Researcher: The target is a DUF4242 domain-containing protein from Pseudomonadota: MPTLYYVQGFRAKGRKLEPDVPQAKKTAEAAIAAAERIALTRAGVWAYSADVDVEADTYDEPKVLFSAGTLPEGLLG

The starting nanobody is: QLQLVESGGGLVQAGGSLRLSCTASGRSDLMGWFRQGPGKEREFVALIVVEVGITYYADSVKGRFTISRDNAKNTLYLQMNSLKSEDTAVYYCAAIQPDPFPSKLRRYWGKGTRVTVSS

A model of the two together, with the target as the first chain:
Amino acid sequence: MPTLYYVQGFRAKGRKLEPDVPQAKKTAEAAIAAAERIALTRAGVWAYSADVDVEADTYDEPKVLFSAGTLPEGLLG
Amino acid sequence: QLQLVESGGGLVQAGGSLRLSCTASGRSDLMGWFRQGPGKEREFVALIVVEVGITYYADSVKGRFTISRDNAKNTLYLQMNSLKSEDTAVYYCAAIQPDPFPSKLRRYWGKGTRVTVSS
Repeated sequence: MPTLYYVQGFRAKGRKLEPDVPQAKKTAEAAIAAAERIALTRAGVWAYSADVDVEADTYDEPKVLFSAGTLPEGLLG
Repeated sequence: QLQLVESGGGLVQAGGSLRLSCTASGRSDLMGWFRQGPGKEREFVALIVVEVGITYYADSVKGRFTISRDNAKNTLYLQMNSLKSEDTAVYYCAAIQPDPFPSKLRRYWGKGTRVTVSS
């Protein structure tokens, strides 16, 4: 069962946050390191993992690995 | 809405080869193939994480099937070699996209392409 790792930043646009396209990383550590780097140029950032259940039609809820700054309401649960 | 269109299915003799294609209307970093044989549930075949190039295969197809992507054509391929009668199924292209609101993954399916392997 593959575990996928992503990082996503959010850019401020007025009073709203504009999401970056999520970027895949090979490991949790790479996603966290990327999040720490882009946090310097973003209003908010998060790194997360998701397990793909290849035998089910349902999604697993993402696990938060790292977050910083200002994020959309409800993102982290 | 992401649209996926499979092609390349058909009738092939056991031991033969076939290449399936899937054209996507938009970009998705996580794509794969699933199949559903007669009287069976849909099962995983192969998955590719496009940006990092990592691939995964079901044990039943490892060494015989190869998943690949042509980024210029936005097209996903499944090369199927050494086909067996148990590979007979409808093959579905799938795409998974992160959804930032809410923080969930969404899975999209094509309509499928039929592969029949005869002896």

Modeller: All structures and outcomes here are computed, not measured, with each effect judged at the predicted interface.

Researcher: Numbering each chain sequentially, what does p.Ser103Arg do in the binder's CDR3 loop?

Modeller: The prediction is essentially unchanged. Neither version docks convincingly, so the starting sequence remains the working design.

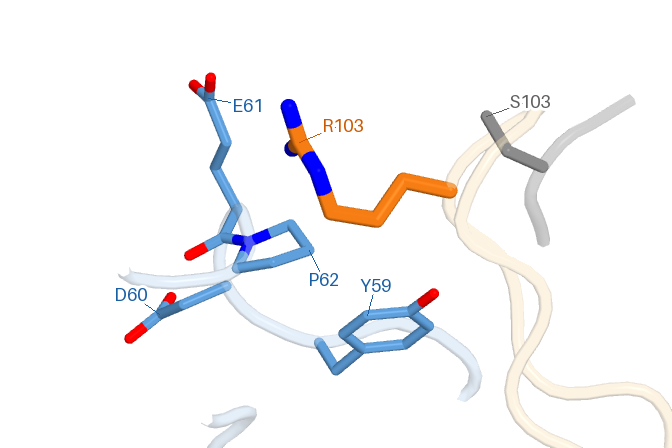
Binder p.Ser103Arg is shown near target Tyr59 and Glu61, with the old side chain gray, the new orange and target residues blue. Here and below, any dashes link polar atoms that lie close in one sampled model; the discussion ignores those that don't recur across predictions.

Researcher: What about p.Val52Tyr in CDR2 with p.Leu105Phe in CDR3?

Modeller: Again, no appreciable change. The added aromatic rings leave the binder's placement uncertain and are not kept.

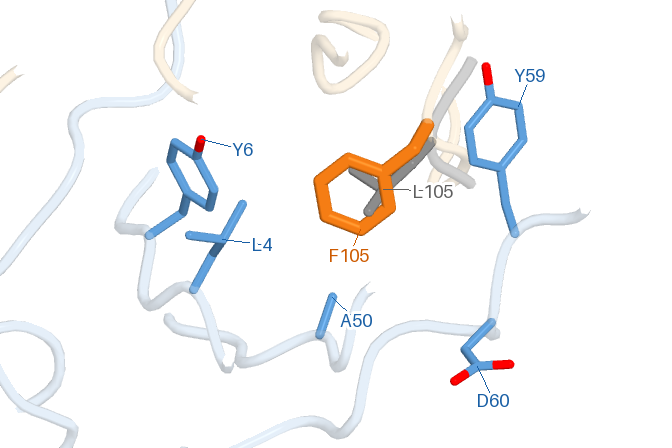
Binder p.Leu105Phe is shown near target Leu4, Tyr6 and Tyr59.

Researcher: And p.Pro98Leu with p.Pro100Ile, both in CDR3?

Modeller: A large predicted gain, and both enter the working design. The binder now docks reliably, with Leu98 against target Val52 and Tyr59, and Ile100 against target Trp46, Tyr48 and Pro62. Branched hydrocarbon chains plausibly suit this nonpolar surface, and removing prolines may let the loop reshape.

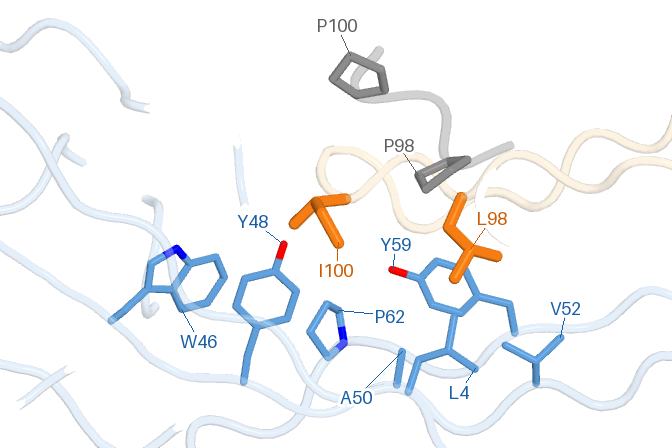
Binder p.Pro98Leu and p.Pro100Ile are shown near target Trp46, Tyr48 and Val52.

Researcher: From there, how does p.Tyr56Leu, just beyond CDR2, fare with p.Ile100Lys?

Modeller: It brings a large predicted loss. Binder Tyr56 rests on target Pro2 and Ile100 on the aromatic patch, but the variant has no dependable placement. Burying lysine's charge could be costly, though the trial cannot separate the replacements.

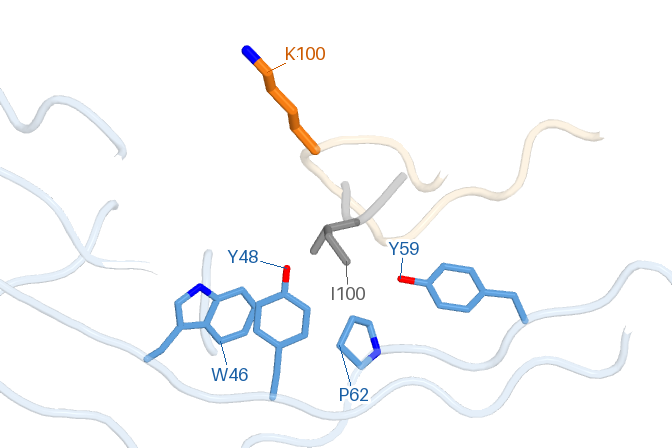
Binder p.Ile100Lys is shown near target Trp46, Tyr48 and Pro62.

Researcher: What about p.Leu30Ala in CDR1 with p.Leu98Phe?

Modeller: The predicted loss is large, and docking becomes uncertain. Both leucines touch target Val52, with binder Leu30 also reaching target Leu4. Alanine may leave a gap, while phenylalanine may fit poorly.

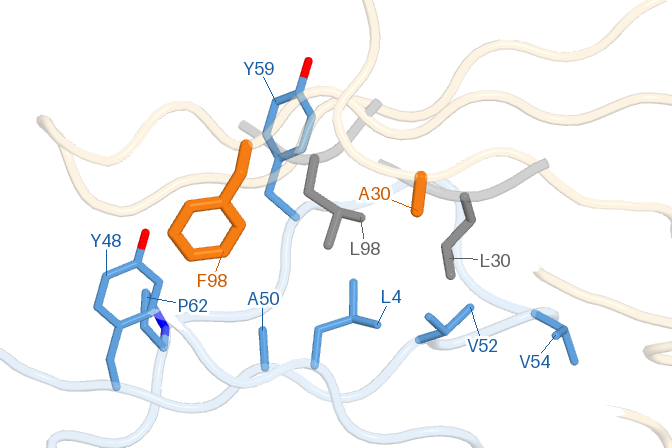
Binder p.Leu30Ala and p.Leu98Phe are shown near target Leu4, Val52 and Tyr59.

Researcher: And p.Asp29Tyr in CDR1 with p.Lys104Trp in CDR3?

Modeller: Another large predicted loss, without reliable docking. In the working design, Asp29 hydrogen-bonds to target Tyr6, while Lys104 only grazes target Tyr59. Losing that bond or accommodating bulky rings could be responsible.

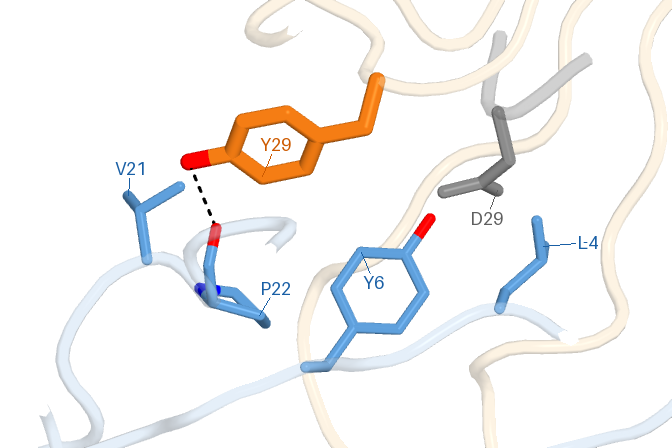
Binder p.Asp29Tyr is shown near target Leu4 and Tyr6.

Researcher: What happens with p.Ile100Pro and p.Leu105Ile?

Modeller: The prediction stays about level, so neither is kept. Proline retains target Trp46 and Tyr48 but drops Pro62; isoleucine retains target Tyr59 but drops Asp57. Binder Phe101 picks up target Gly74, perhaps compensating. Docking here apparently does not require binder Ile100.

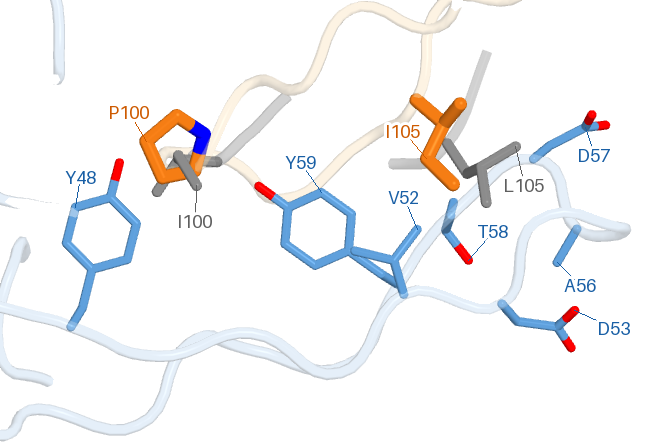
Binder p.Ile100Pro and p.Leu105Ile are shown near target Tyr48, Asp57 and Tyr59.

Researcher: How does p.Ser103Arg fare on this working design?

Modeller: It makes little difference, and serine stays. Arginine keeps serine's contacts with target Tyr59 and Glu61, adding Asp60 and a hydrogen bond to Tyr59's backbone. Binder Leu105 also reaches target Thr58. The contacts do not explain why no benefit follows.

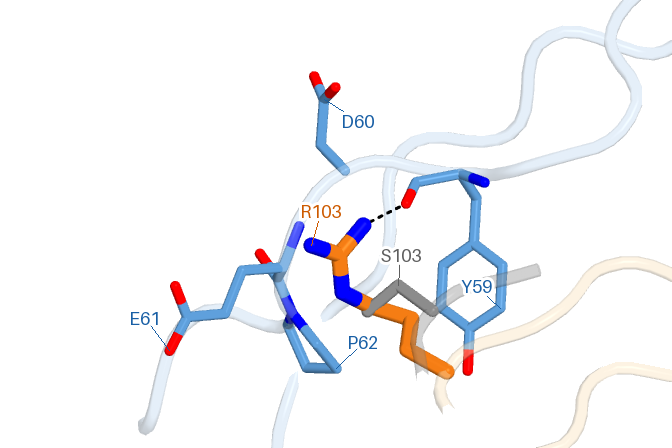
Binder p.Ser103Arg is shown near target Tyr59, Asp60 and Glu61.

Researcher: And p.Ser103Thr with p.Leu105Asp?

Modeller: That gives a large predicted loss and no trustworthy placement. Binder Ser103 lies against target Tyr59 and Glu61, and binder Leu105 against target Asp57 and Tyr59. This acidic loop may repel aspartate, although threonine's branching could also interfere.

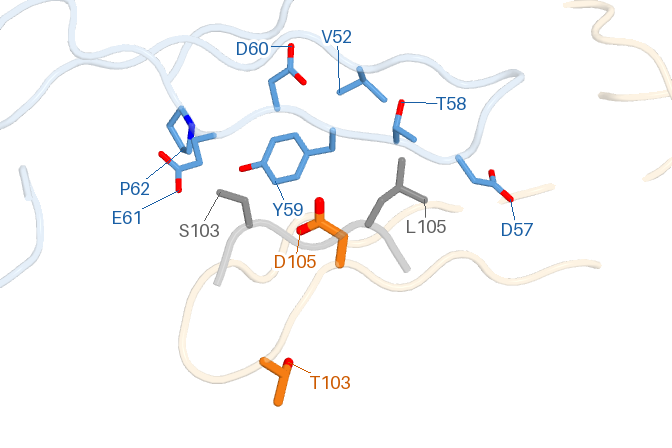
Binder p.Ser103Thr and p.Leu105Asp are shown near target Asp57, Tyr59 and Glu61.

Researcher: What does p.Val49Ile do at the start of CDR2?

Modeller: It yields a predicted gain and joins the working design. Both side chains touch Leu4 on a target strand, but isoleucine's extra carbon probably fills the space better. Binder Phe101 also gains contact with target Gly74.

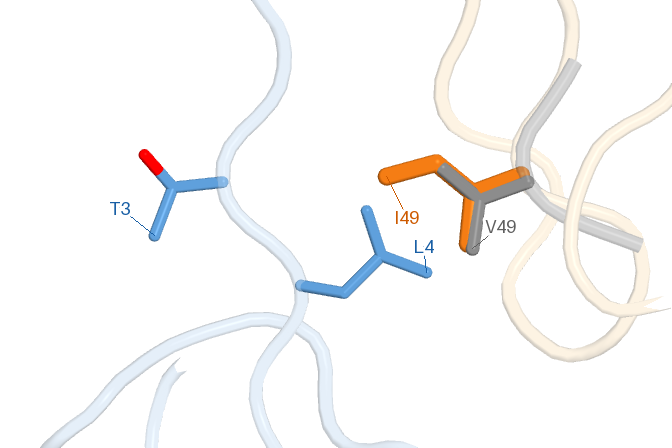
Binder p.Val49Ile is shown near target Thr3 and Leu4.

Researcher: What about p.Phe101Leu with p.Pro102Arg in CDR3?

Modeller: A predicted gain, and both carry forward. Binder position 101 moves from target Gly74 and Leu75 to the strand residues Phe10 and Pro19, possibly a better hydrophobic seat. Neither residue at 102 holds a lasting target contact, so any contribution may be indirect. Target Tyr59 now sits against binder Ile100 and largely parts from Ser103.

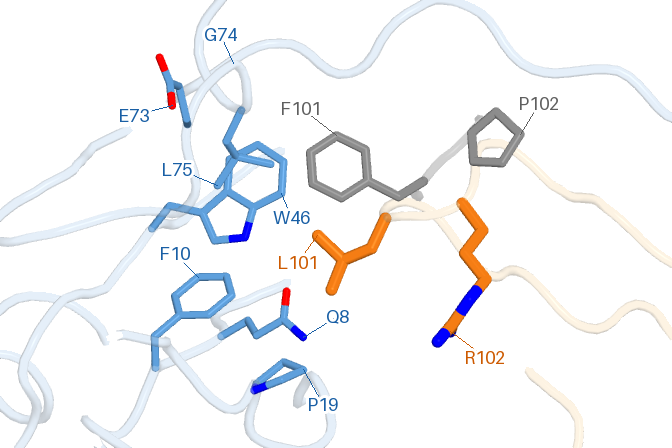
Binder p.Phe101Leu and p.Pro102Arg are shown near target Phe10, Pro19 and Leu75.

Researcher: How do p.Ile100Pro and p.Leu105Ile fare in this background?

Modeller: This time the predicted loss is large. Binder position 100 gives up target Tyr59 and Pro62, and position 105 gives up target Asp57 and Thr58, though binder Phe34 gains target Val54. The previously neutral pair now removes more packing, which may explain the difference.

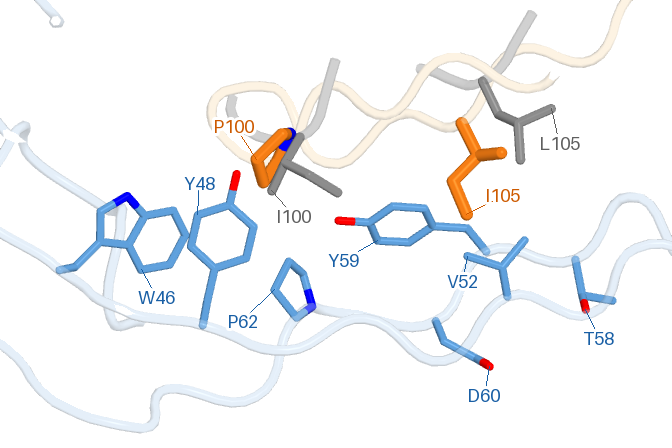
Binder p.Ile100Pro and p.Leu105Ile are shown near target Trp46, Tyr59 and Pro62.

Researcher: And p.Tyr56Gly with p.Ser103Trp?

Modeller: A predicted loss. Glycine forfeits tyrosine's contact with target Pro2, while tryptophan reaches target Glu61 and Pro62 where serine only brushes Tyr59. Binder Phe34 and Phe44 gain target Val54, and binder Arg107 hydrogen-bonds to target Asp53's backbone. Uncovering Pro2 might outweigh these additions, but tryptophan could carry its own cost.

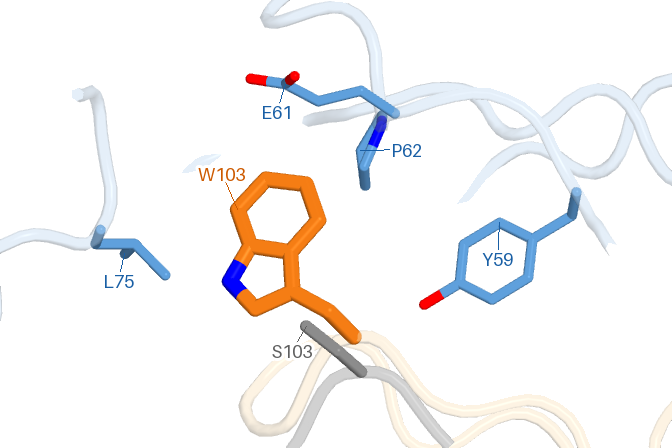
Binder p.Ser103Trp is shown near target Tyr59, Glu61 and Pro62.

Researcher: What follows from p.Leu98Met with p.Ile100Trp?

Modeller: A large predicted loss follows. Methionine preserves leucine's contacts with target Val52 and Tyr59. Tryptophan keeps target Tyr48 and Tyr59 but trades Trp46 and Pro62 for Tyr6 and Ala50, suggesting it is too bulky for isoleucine's site. Methionine's share remains unknown.

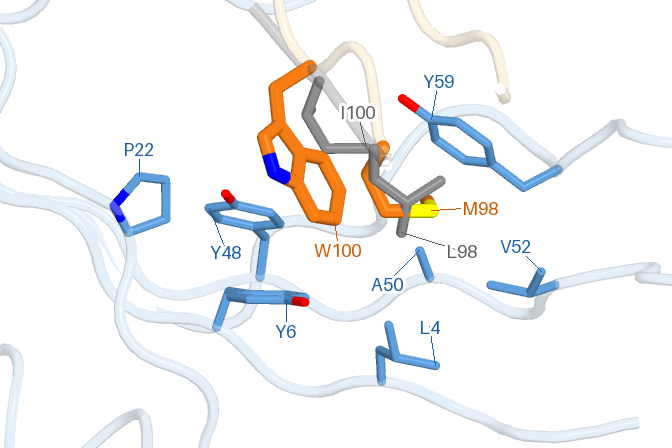
Binder p.Leu98Met and p.Ile100Trp are shown near target Tyr6, Tyr48 and Val52.

Researcher: What about p.Ser103Arg with p.Leu105Lys?

Modeller: The pair gives a predicted gain and is kept. Where serine skims target Tyr59, arginine lies against it and forms a salt bridge with target Glu61. Leucine's packing on target Asp57, Thr58 and Tyr59 gives way to a lysine that retains Asp57, pairs with Asp60 and hydrogen-bonds to the backbones of Asp53, Ala56 and Thr58. Positive charge probably suits this acidic loop, though arginine alone makes little difference in earlier backgrounds.

Nearby, binder Ile100 exchanges target Pro62 for a backbone hydrogen bond to Tyr59, binder Leu98 loses that tyrosine, and binder Arg107 shifts its packing from target Asp57 to Glu55.

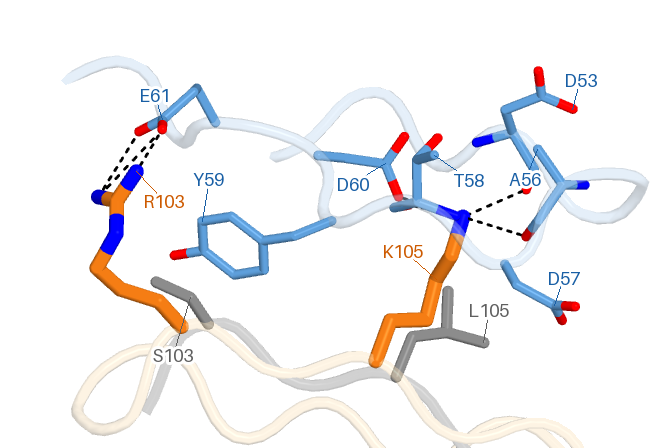
Binder p.Ser103Arg and p.Leu105Lys are shown near target Asp57, Asp60 and Glu61.

Researcher: And p.Leu30Asn with p.Leu98Gly?

Modeller: The result is a large predicted loss. The leucines together cover target Pro2, Leu4 and Val52, whereas asparagine merely grazes target Tyr6, and glycine target Tyr59. Binder Asp29 and Ile100 lose their hydrogen bonds and binder Leu47 leaves target Pro2, although binder Ile100 and Arg103 add contacts. Stripping away the hydrophobic cluster is the likely cause.

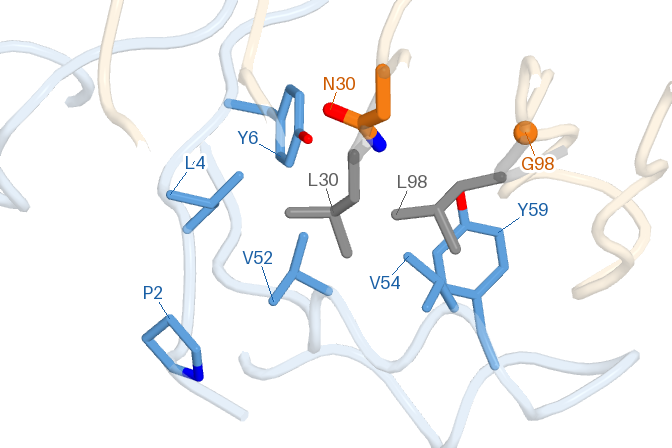
Binder p.Leu30Asn and p.Leu98Gly are shown near target Pro2, Leu4 and Val52.

Researcher: Which design comes out best overall?

Modeller: The one carrying p.Val49Ile, p.Pro98Leu, p.Pro100Ile, p.Phe101Leu, p.Pro102Arg, p.Ser103Arg and p.Leu105Lys, with a confidently modelled interface and a large predicted gain over the start.

Its sequence is: QLQLVESGGGLVQAGGSLRLSCTASGRSDLMGWFRQGPGKEREFVALIIVEVGITYYADSVKGRFTISRDNAKNTLYLQMNSLKSEDTAVYYCAAIQLDILRRKKRRYWGKGTRVTVSS

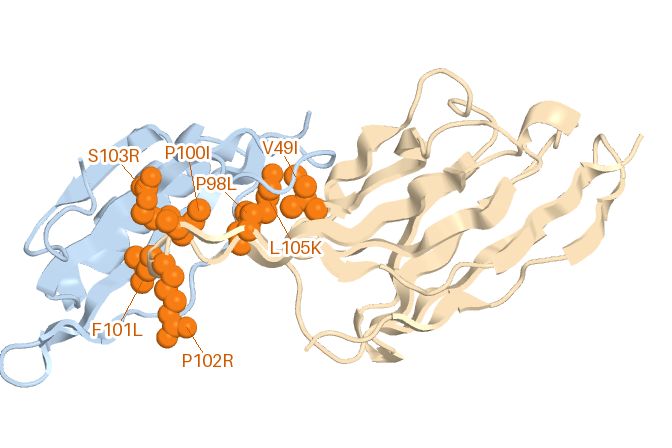
The final complex shows the target pale blue and the binder pale orange, with side chains that differ from the start as orange spheres.

Researcher: What does this target want from a binder?

Modeller: The predictions favor medium-sized hydrophobic side chains on its nonpolar surface: binder Leu30, Ile49 and Leu98 around target Leu4 and Val52, binder Ile100 on target Trp46, Tyr48 and Tyr59, and binder Leu101 on target Phe10 and Pro19. Along the acidic loop, they favor long, positive side chains, as in binder Arg103, Lys105 and Arg107. The best model also retains binder Asp29's hydrogen bond to target Tyr6, binder Tyr56 on target Pro2, and CDR2 contacts along target Gln23 to Lys26.

They disfavor shrinking binder positions 30 and 56, glycine or phenylalanine at 98, lysine or tryptophan at 100, aspartate at 105, bulky rings at 29 and 104, and, once packing is more developed, proline at 100 with isoleucine at 105. These warnings all come from paired replacements, so blame on any single residue remains an inference.